A leucine on one helix of the target sits at the heart of this binding site, with the second binding loop (CDR2) of a nanobody gathered around it. The target is the BRCT domain of DNA ligase from Mycoplasmopsis synoviae.

Target sequence: KKSSKLNNLNFAITGSLSISRDEFKKIILDNGGIFSNSVSKNTSYLISNSKENSTKIKKALENNIKVITEEEFHNLLKEENA

Starting nanobody: QLQLVESGGGLVQAGGSMRLSCAASGSIINHPMGWHRQAPGKQRELVAAIFNDLTTYDDSVKGRFTISRDNTKNTVYLQMNSLKVEDTAVYYCARTKIEGNRKKLYWGQGTQVTVSS

Predicted structure:
Amino acid sequence: KKSSKLNNLNFAITGSLSISRDEFKKIILDNGGIFSNSVSKNTSYLISNSKENSTKIKKALENNIKVITEEEFHNLLKEENA
Amino acid sequence: QLQLVESGGGLVQAGGSMRLSCAASGSIINHPMGWHRQAPGKQRELVAAIFNDLTTYDDSVKGRFTISRDNTKNTVYLQMNSLKVEDTAVYYCARTKIEGNRKKLYWGQGTQVTVSS
């Protein structure tokens, strides 16, 4: 664990990423975040580079969950040091 | 503090139309917004949600209701067409905001929609 910047934040992922899923999950975990395979009301952000309406995106909207891109995710890591 | 104020409810005959508004006290850009409703004796349920260009609807309202937003007015709308008696409920605007890495759900006071036959 390299930081606590993502503490209490729960992430789900849908669609393609610029790096492998395992590499992305490691970044989440290394910064104190939680990764989940599915979207639930406990999910903080859904990471998607696509705006296409998928099952996970529909669930995110139904649960008032923000959909962010990889770039937006990395911006979370740039804000305020942990 | 973030506030959500619903308006536009009232009495309407079945088959009619009505537009609800939800004015937010702050920017709605990049924040998920939703409309929920609670009929007498029932639990509050999702009607429609919007995030930027993405929308979703409950099956019972799909094709009849349209959610939209005006970012310059920080307002979300619910256009309700072909209203049925079963649409009678208190309609609530909802928003999620993440503050200090904690997800918080904000609700408006609600606006009554009554559909008469």

Every structure and effect on binding here is computed rather than measured. Numbering runs sequentially along each chain, not by an antibody scheme. Each variant edits the best nanobody so far, called the baseline.

The first variant combines L54I, T96A and K97D, and the predicted effect is positive. In CDR2, Ile54 keeps leucine's contact with target Leu61, the central leucine, and also reaches Asn53 and Ile57. In CDR3, Ala96 stays against target Asn64 but gives up a hydrogen bond to its backbone, while position 97 has no steady partner before or after. Isoleucine's broader contact may help, though the credit cannot be separated. All three edits enter the baseline.

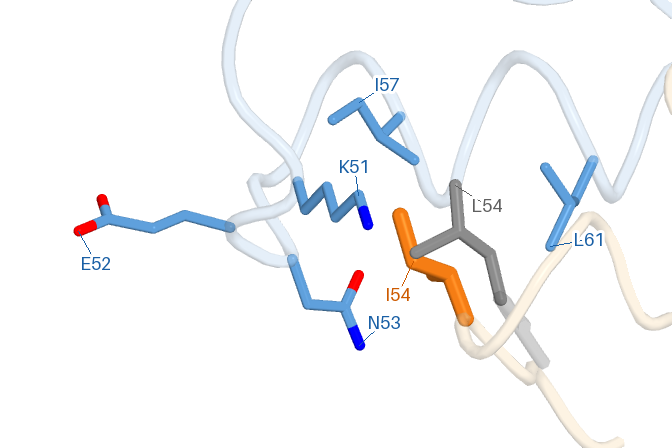
L54I near target Asn53, Ile57 and Leu61, with the old side chain gray, the new one orange and target residues blue. In every panel, a dashed line is a polar contact in that particular model; some don't hold up in repeat predictions, and the text doesn't count them.

N52V has a strongly negative predicted effect. Asn52 in CDR2 has no steady target contact, yet with valine there the nanobody cannot be placed reliably. The contacts do not explain why.

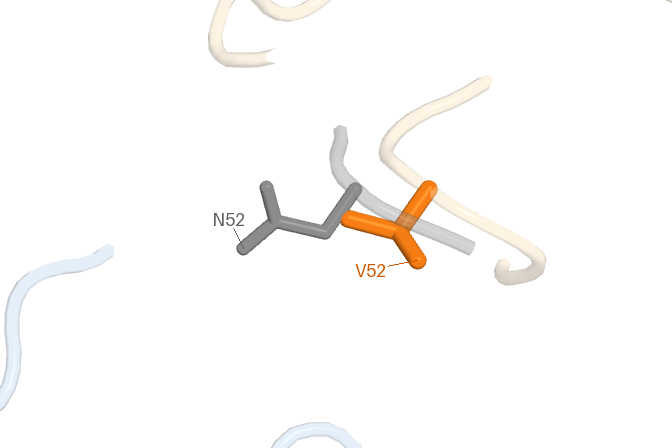
N52V, with no target residue close enough to draw.

For F51Y, the predicted effect is neutral. Either ring lies against target Leu61 and Val67. Tyrosine adds a hydrogen bond to the Val67 backbone, perhaps only repaying the cost of taking its hydroxyl out of water. Phe51 stays.

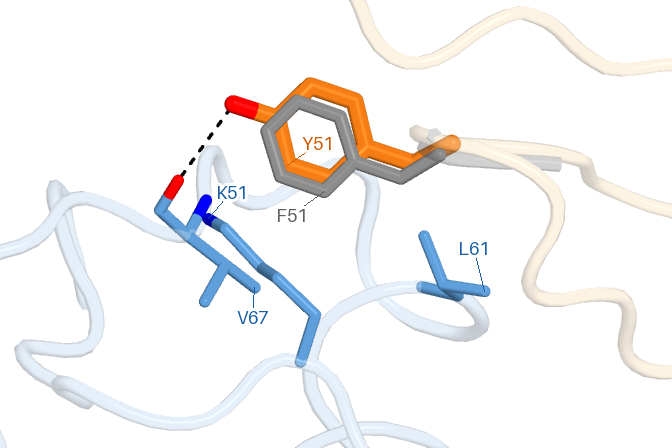
F51Y beside target Lys51, Leu61 and Val67.

Together, T55L, N101R and L105V give a negative predicted effect. Asn101 in CDR3 hydrogen-bonds to the backbone of target Lys5 and Asn7, and arginine keeps only the Lys5 bond. Position 55 remains peripheral, and Val105 still meets target Asn64. Binder Ile54 and Lys103 also lose contacts, so the damage may be spread out.

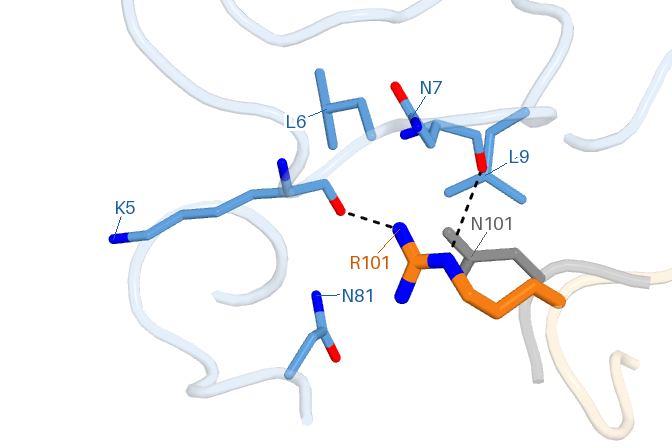
N101R near target Lys5, Asn7 and Leu9.

With I98M, N101Y and K103T, the predicted effect is strongly negative. In the baseline, Ile98 rests on target Ser44 and Tyr45, while binder Asn101 and Lys103 hydrogen-bond to the target's backbone. Replacing all three leaves no dependable binding mode, possibly because CDR3 loses its anchors.

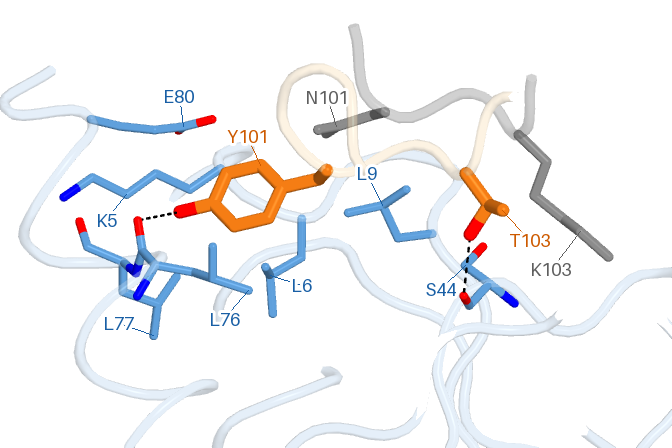
N101Y and K103T near target Lys5, Leu9 and Ser44.

The predicted effect of P32V, in CDR1, is positive. Proline touches target Lys66, whereas valine meets Leu61, even as binder Ile54 loses that contact. A small branched hydrocarbon is a plausible match for the greasy leucine. Val32 joins the baseline.

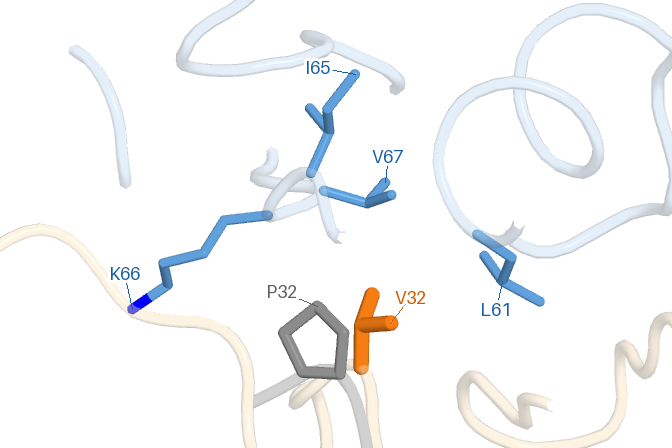
P32V among target Leu61, Ile65, Lys66 and Val67.

L105Y brings a strongly negative predicted effect. Leu105 in CDR3 sits against target Asn64, and the tyrosine variant has no trustworthy placement. The larger, rigid ring may not fit there.

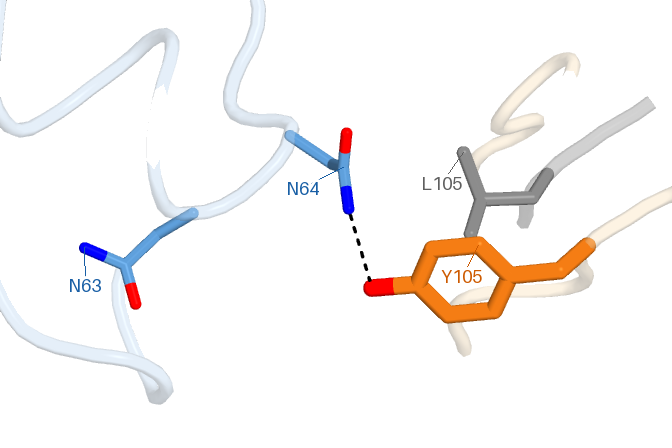
L105Y beside target Asn63 and Asn64.

Pairing T56G with I98F makes the predicted effect strongly negative. Thr56 had touched target Leu61 and Glu62, and Ile98 had touched target Leu9, Ser44 and Tyr45. One edit removes a side chain and the other adds bulk, and either could explain why the modelled complex becomes uncertain.

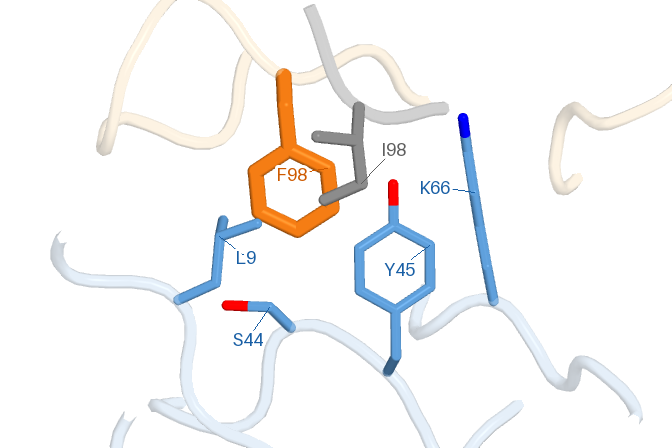
I98F near target Leu9, Ser44 and Tyr45.

For N52Y, D97Q and I98H, the predicted effect is strongly negative. By now the baseline's Asp97 forms a salt bridge with target Lys66, which neutral glutamine cannot keep. His98 leaves the target's Tyr45 patch for Lys66. The nanobody shifts, and CDR2 loses contacts with target Ile57 and Leu61.

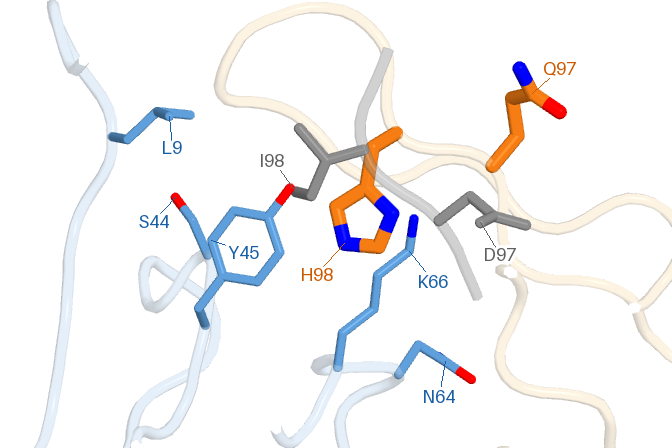
I98H and D97Q near target Tyr45, Asn64 and Lys66.

A96Q on its own has a strongly negative predicted effect. Alanine tucks against target Asn64, while glutamine yields no reliable complex, suggesting that space here is tight.

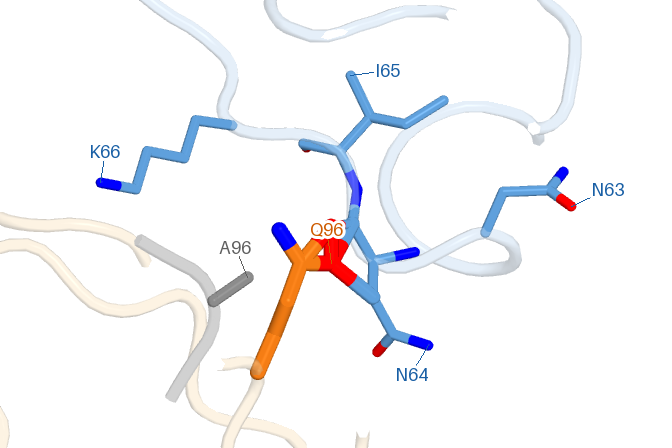
A96Q beside target Asn63, Asn64 and Ile65.

The predicted effect of V32D is strongly negative. It puts a charge where valine met target Leu61, and no convincing arrangement emerges. Burying a carboxylate against hydrocarbon is costly, which is the likely reason.

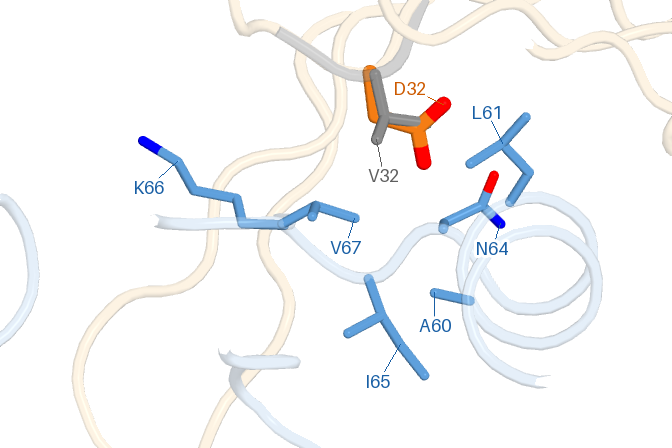
V32D, laid onto the baseline's pose, near target Leu61, Lys66 and Val67.

Combining V32Y, N52W and I98R gives a strongly negative predicted effect. All three side chains grow, including those that met target Leu61 and Tyr45. Crowding is plausible, but the model is too uncertain to show new contacts.

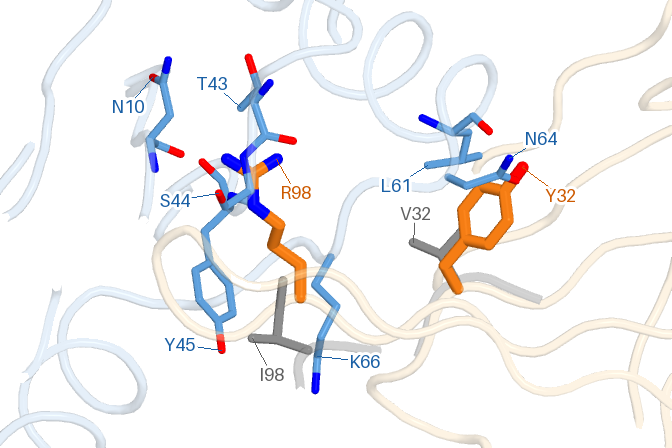
I98R and V32Y, laid onto the baseline's pose, near target Tyr45 and Leu61.

With H31Y and I98V, the predicted effect is positive. His31 in CDR1 only grazes target Lys66, whereas tyrosine settles against it, as aromatic rings often do along lysine's long side chain. The smaller Val98 keeps target Tyr45 but lets go of Leu9 and Ser44. Either edit could be responsible, and both pass into the baseline.

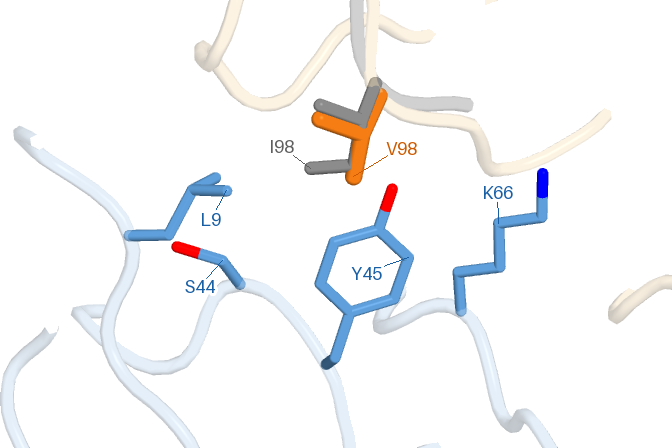
I98V near target Leu9, Ser44 and Tyr45.

V32P, F51W and R102I produce a negative predicted effect. Pro32 touches target Leu61 and Lys66, Trp51 adds target Ile57, and position 102 loses a glancing contact with target Leu9. The backbone of binder Thr55 also loses a hydrogen bond to target Lys58. That loss, or undoing Val32, may outweigh the added packing.

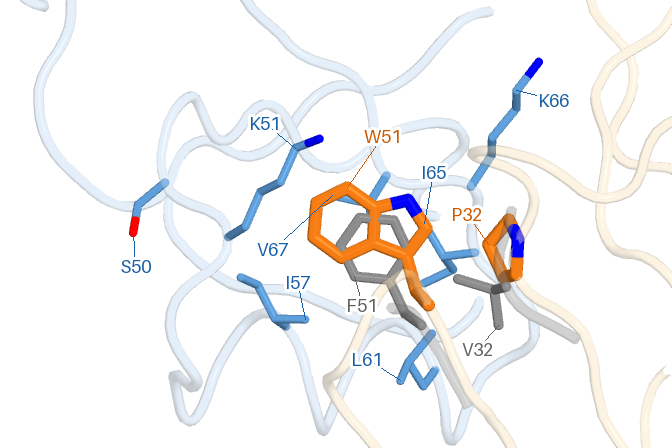
F51W and V32P near target Ile57, Leu61 and Lys66.

For A49W, I54N and A96L, the predicted effect is strongly negative. The alanines facing target Leu61 and Asn64 become bulky, and Ile54, which lay against target Asn53, Ile57 and Lys58, turns polar. No credible complex results, perhaps through both crowding and lost hydrophobic contact.

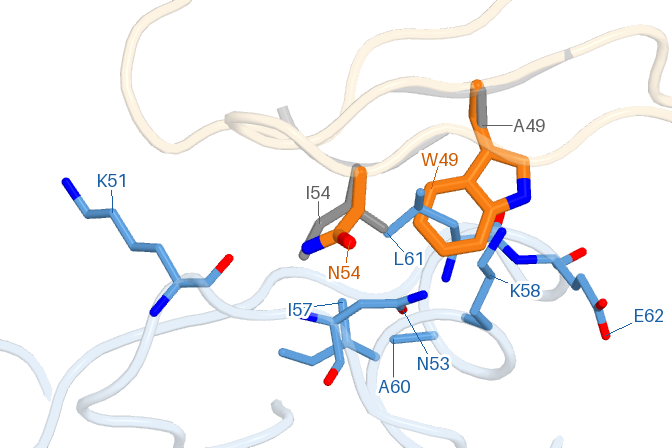
I54N and A49W, laid onto the baseline's pose, near target Ile57, Lys58 and Leu61.

F51Y returns on the newer baseline, and its predicted effect is again neutral. The ring keeps target Leu61 and Val67, this time without an added hydrogen bond. Phenylalanine is retained.

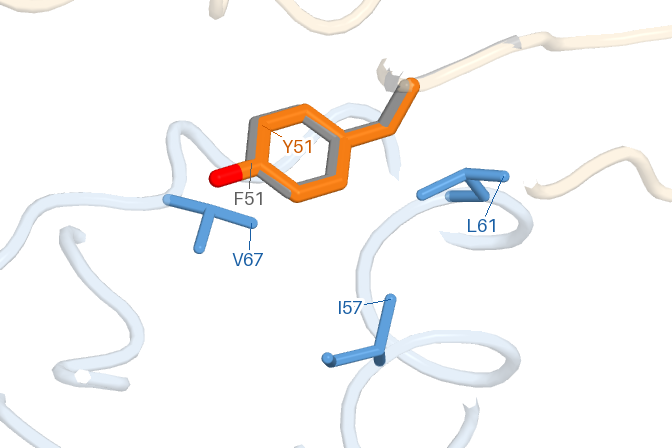
F51Y beside target Ile57, Leu61 and Val67.

Alone, N101R has a strongly negative predicted effect. Arginine preserves the bonds to the backbone of target Lys5 and Asn7 and the contact with Leu9. Elsewhere, however, binder Tyr31 leaves target Lys66, and framework His36 loses its hydrogen bond to target Asn64. The longer side chain may nudge the rest of the interface, though the local contacts do not explain so large a drop.

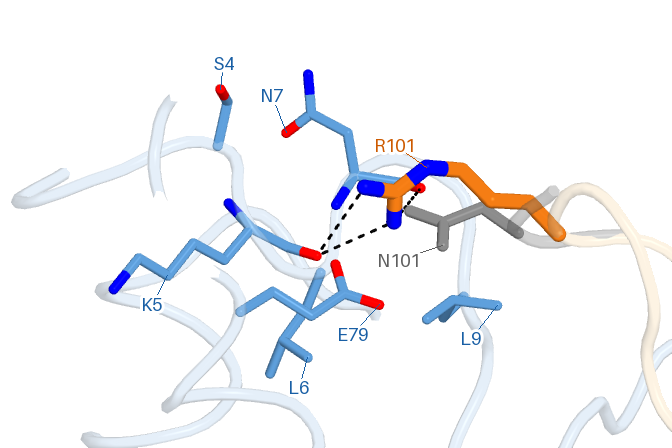
N101R near target Lys5, Asn7 and Leu9.

The predicted effect of T56L is neutral. Leucine keeps target Leu61 and adds Glu62, and binder Ala96 gains target Ile65, but binder Tyr31 loses target Lys66. The changes may cancel out, and Thr56 stays.

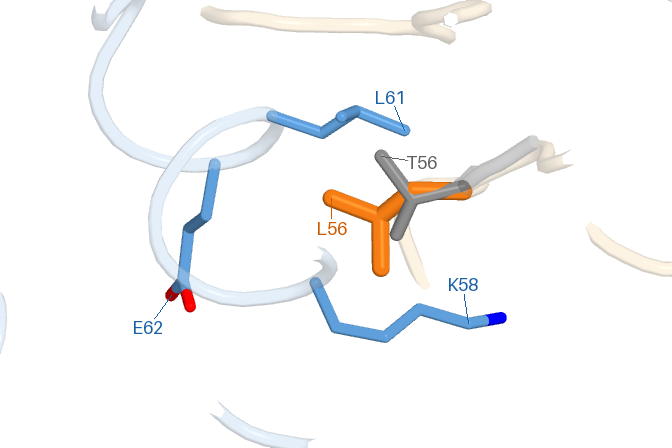
T56L beside target Lys58, Leu61 and Glu62.

The best design overall carries H31Y, P32V, L54I, T96A, K97D and I98V. Relative to the start, its predicted effect on binding is strongly positive, and its interface is modelled with confidence.

Final sequence: QLQLVESGGGLVQAGGSMRLSCAASGSIINYVMGWHRQAPGKQRELVAAIFNDITTYDDSVKGRFTISRDNTKNTVYLQMNSLKVEDTAVYYCARADVEGNRKKLYWGQGTQVTVSS

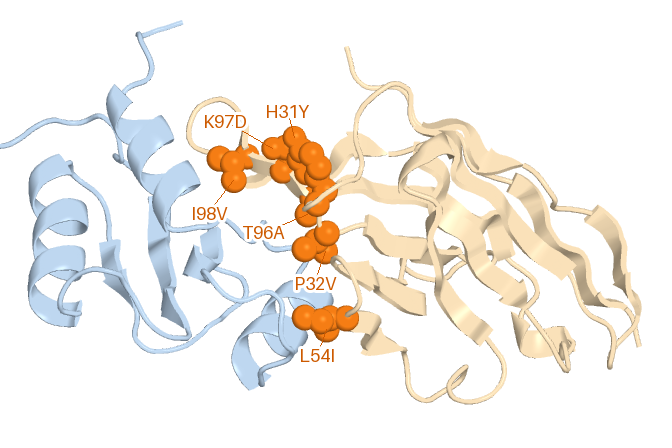
The final complex, with the target pale blue, the binder pale orange and side chains that differ from the start as orange spheres.

For this target, the predictions favor a mostly hydrophobic cradle around its Leu61, built from binder Val32, Ala49, Phe51 and Thr56, with Ile54 against neighboring target Ile57. Tyrosine at 51 or leucine at 56 does about as well. Target Asn64 is best met by a small residue at binder position 96, alongside Leu105 and His36. Target Lys66 pairs with an aromatic ring at 31 and an acid at 97, although neither edit was tested alone. Further along CDR3, the favored design places compact Val98 on target Tyr45 and uses Asn101 and Lys103 to hydrogen-bond to the target's backbone.

On the binder, the predictions argue against aspartate at 32, valine in place of Asn52, glutamine at 96, arginine at 101 and tyrosine at 105. Longer or aromatic side chains at 98 also look risky, though they only ever appear alongside other edits.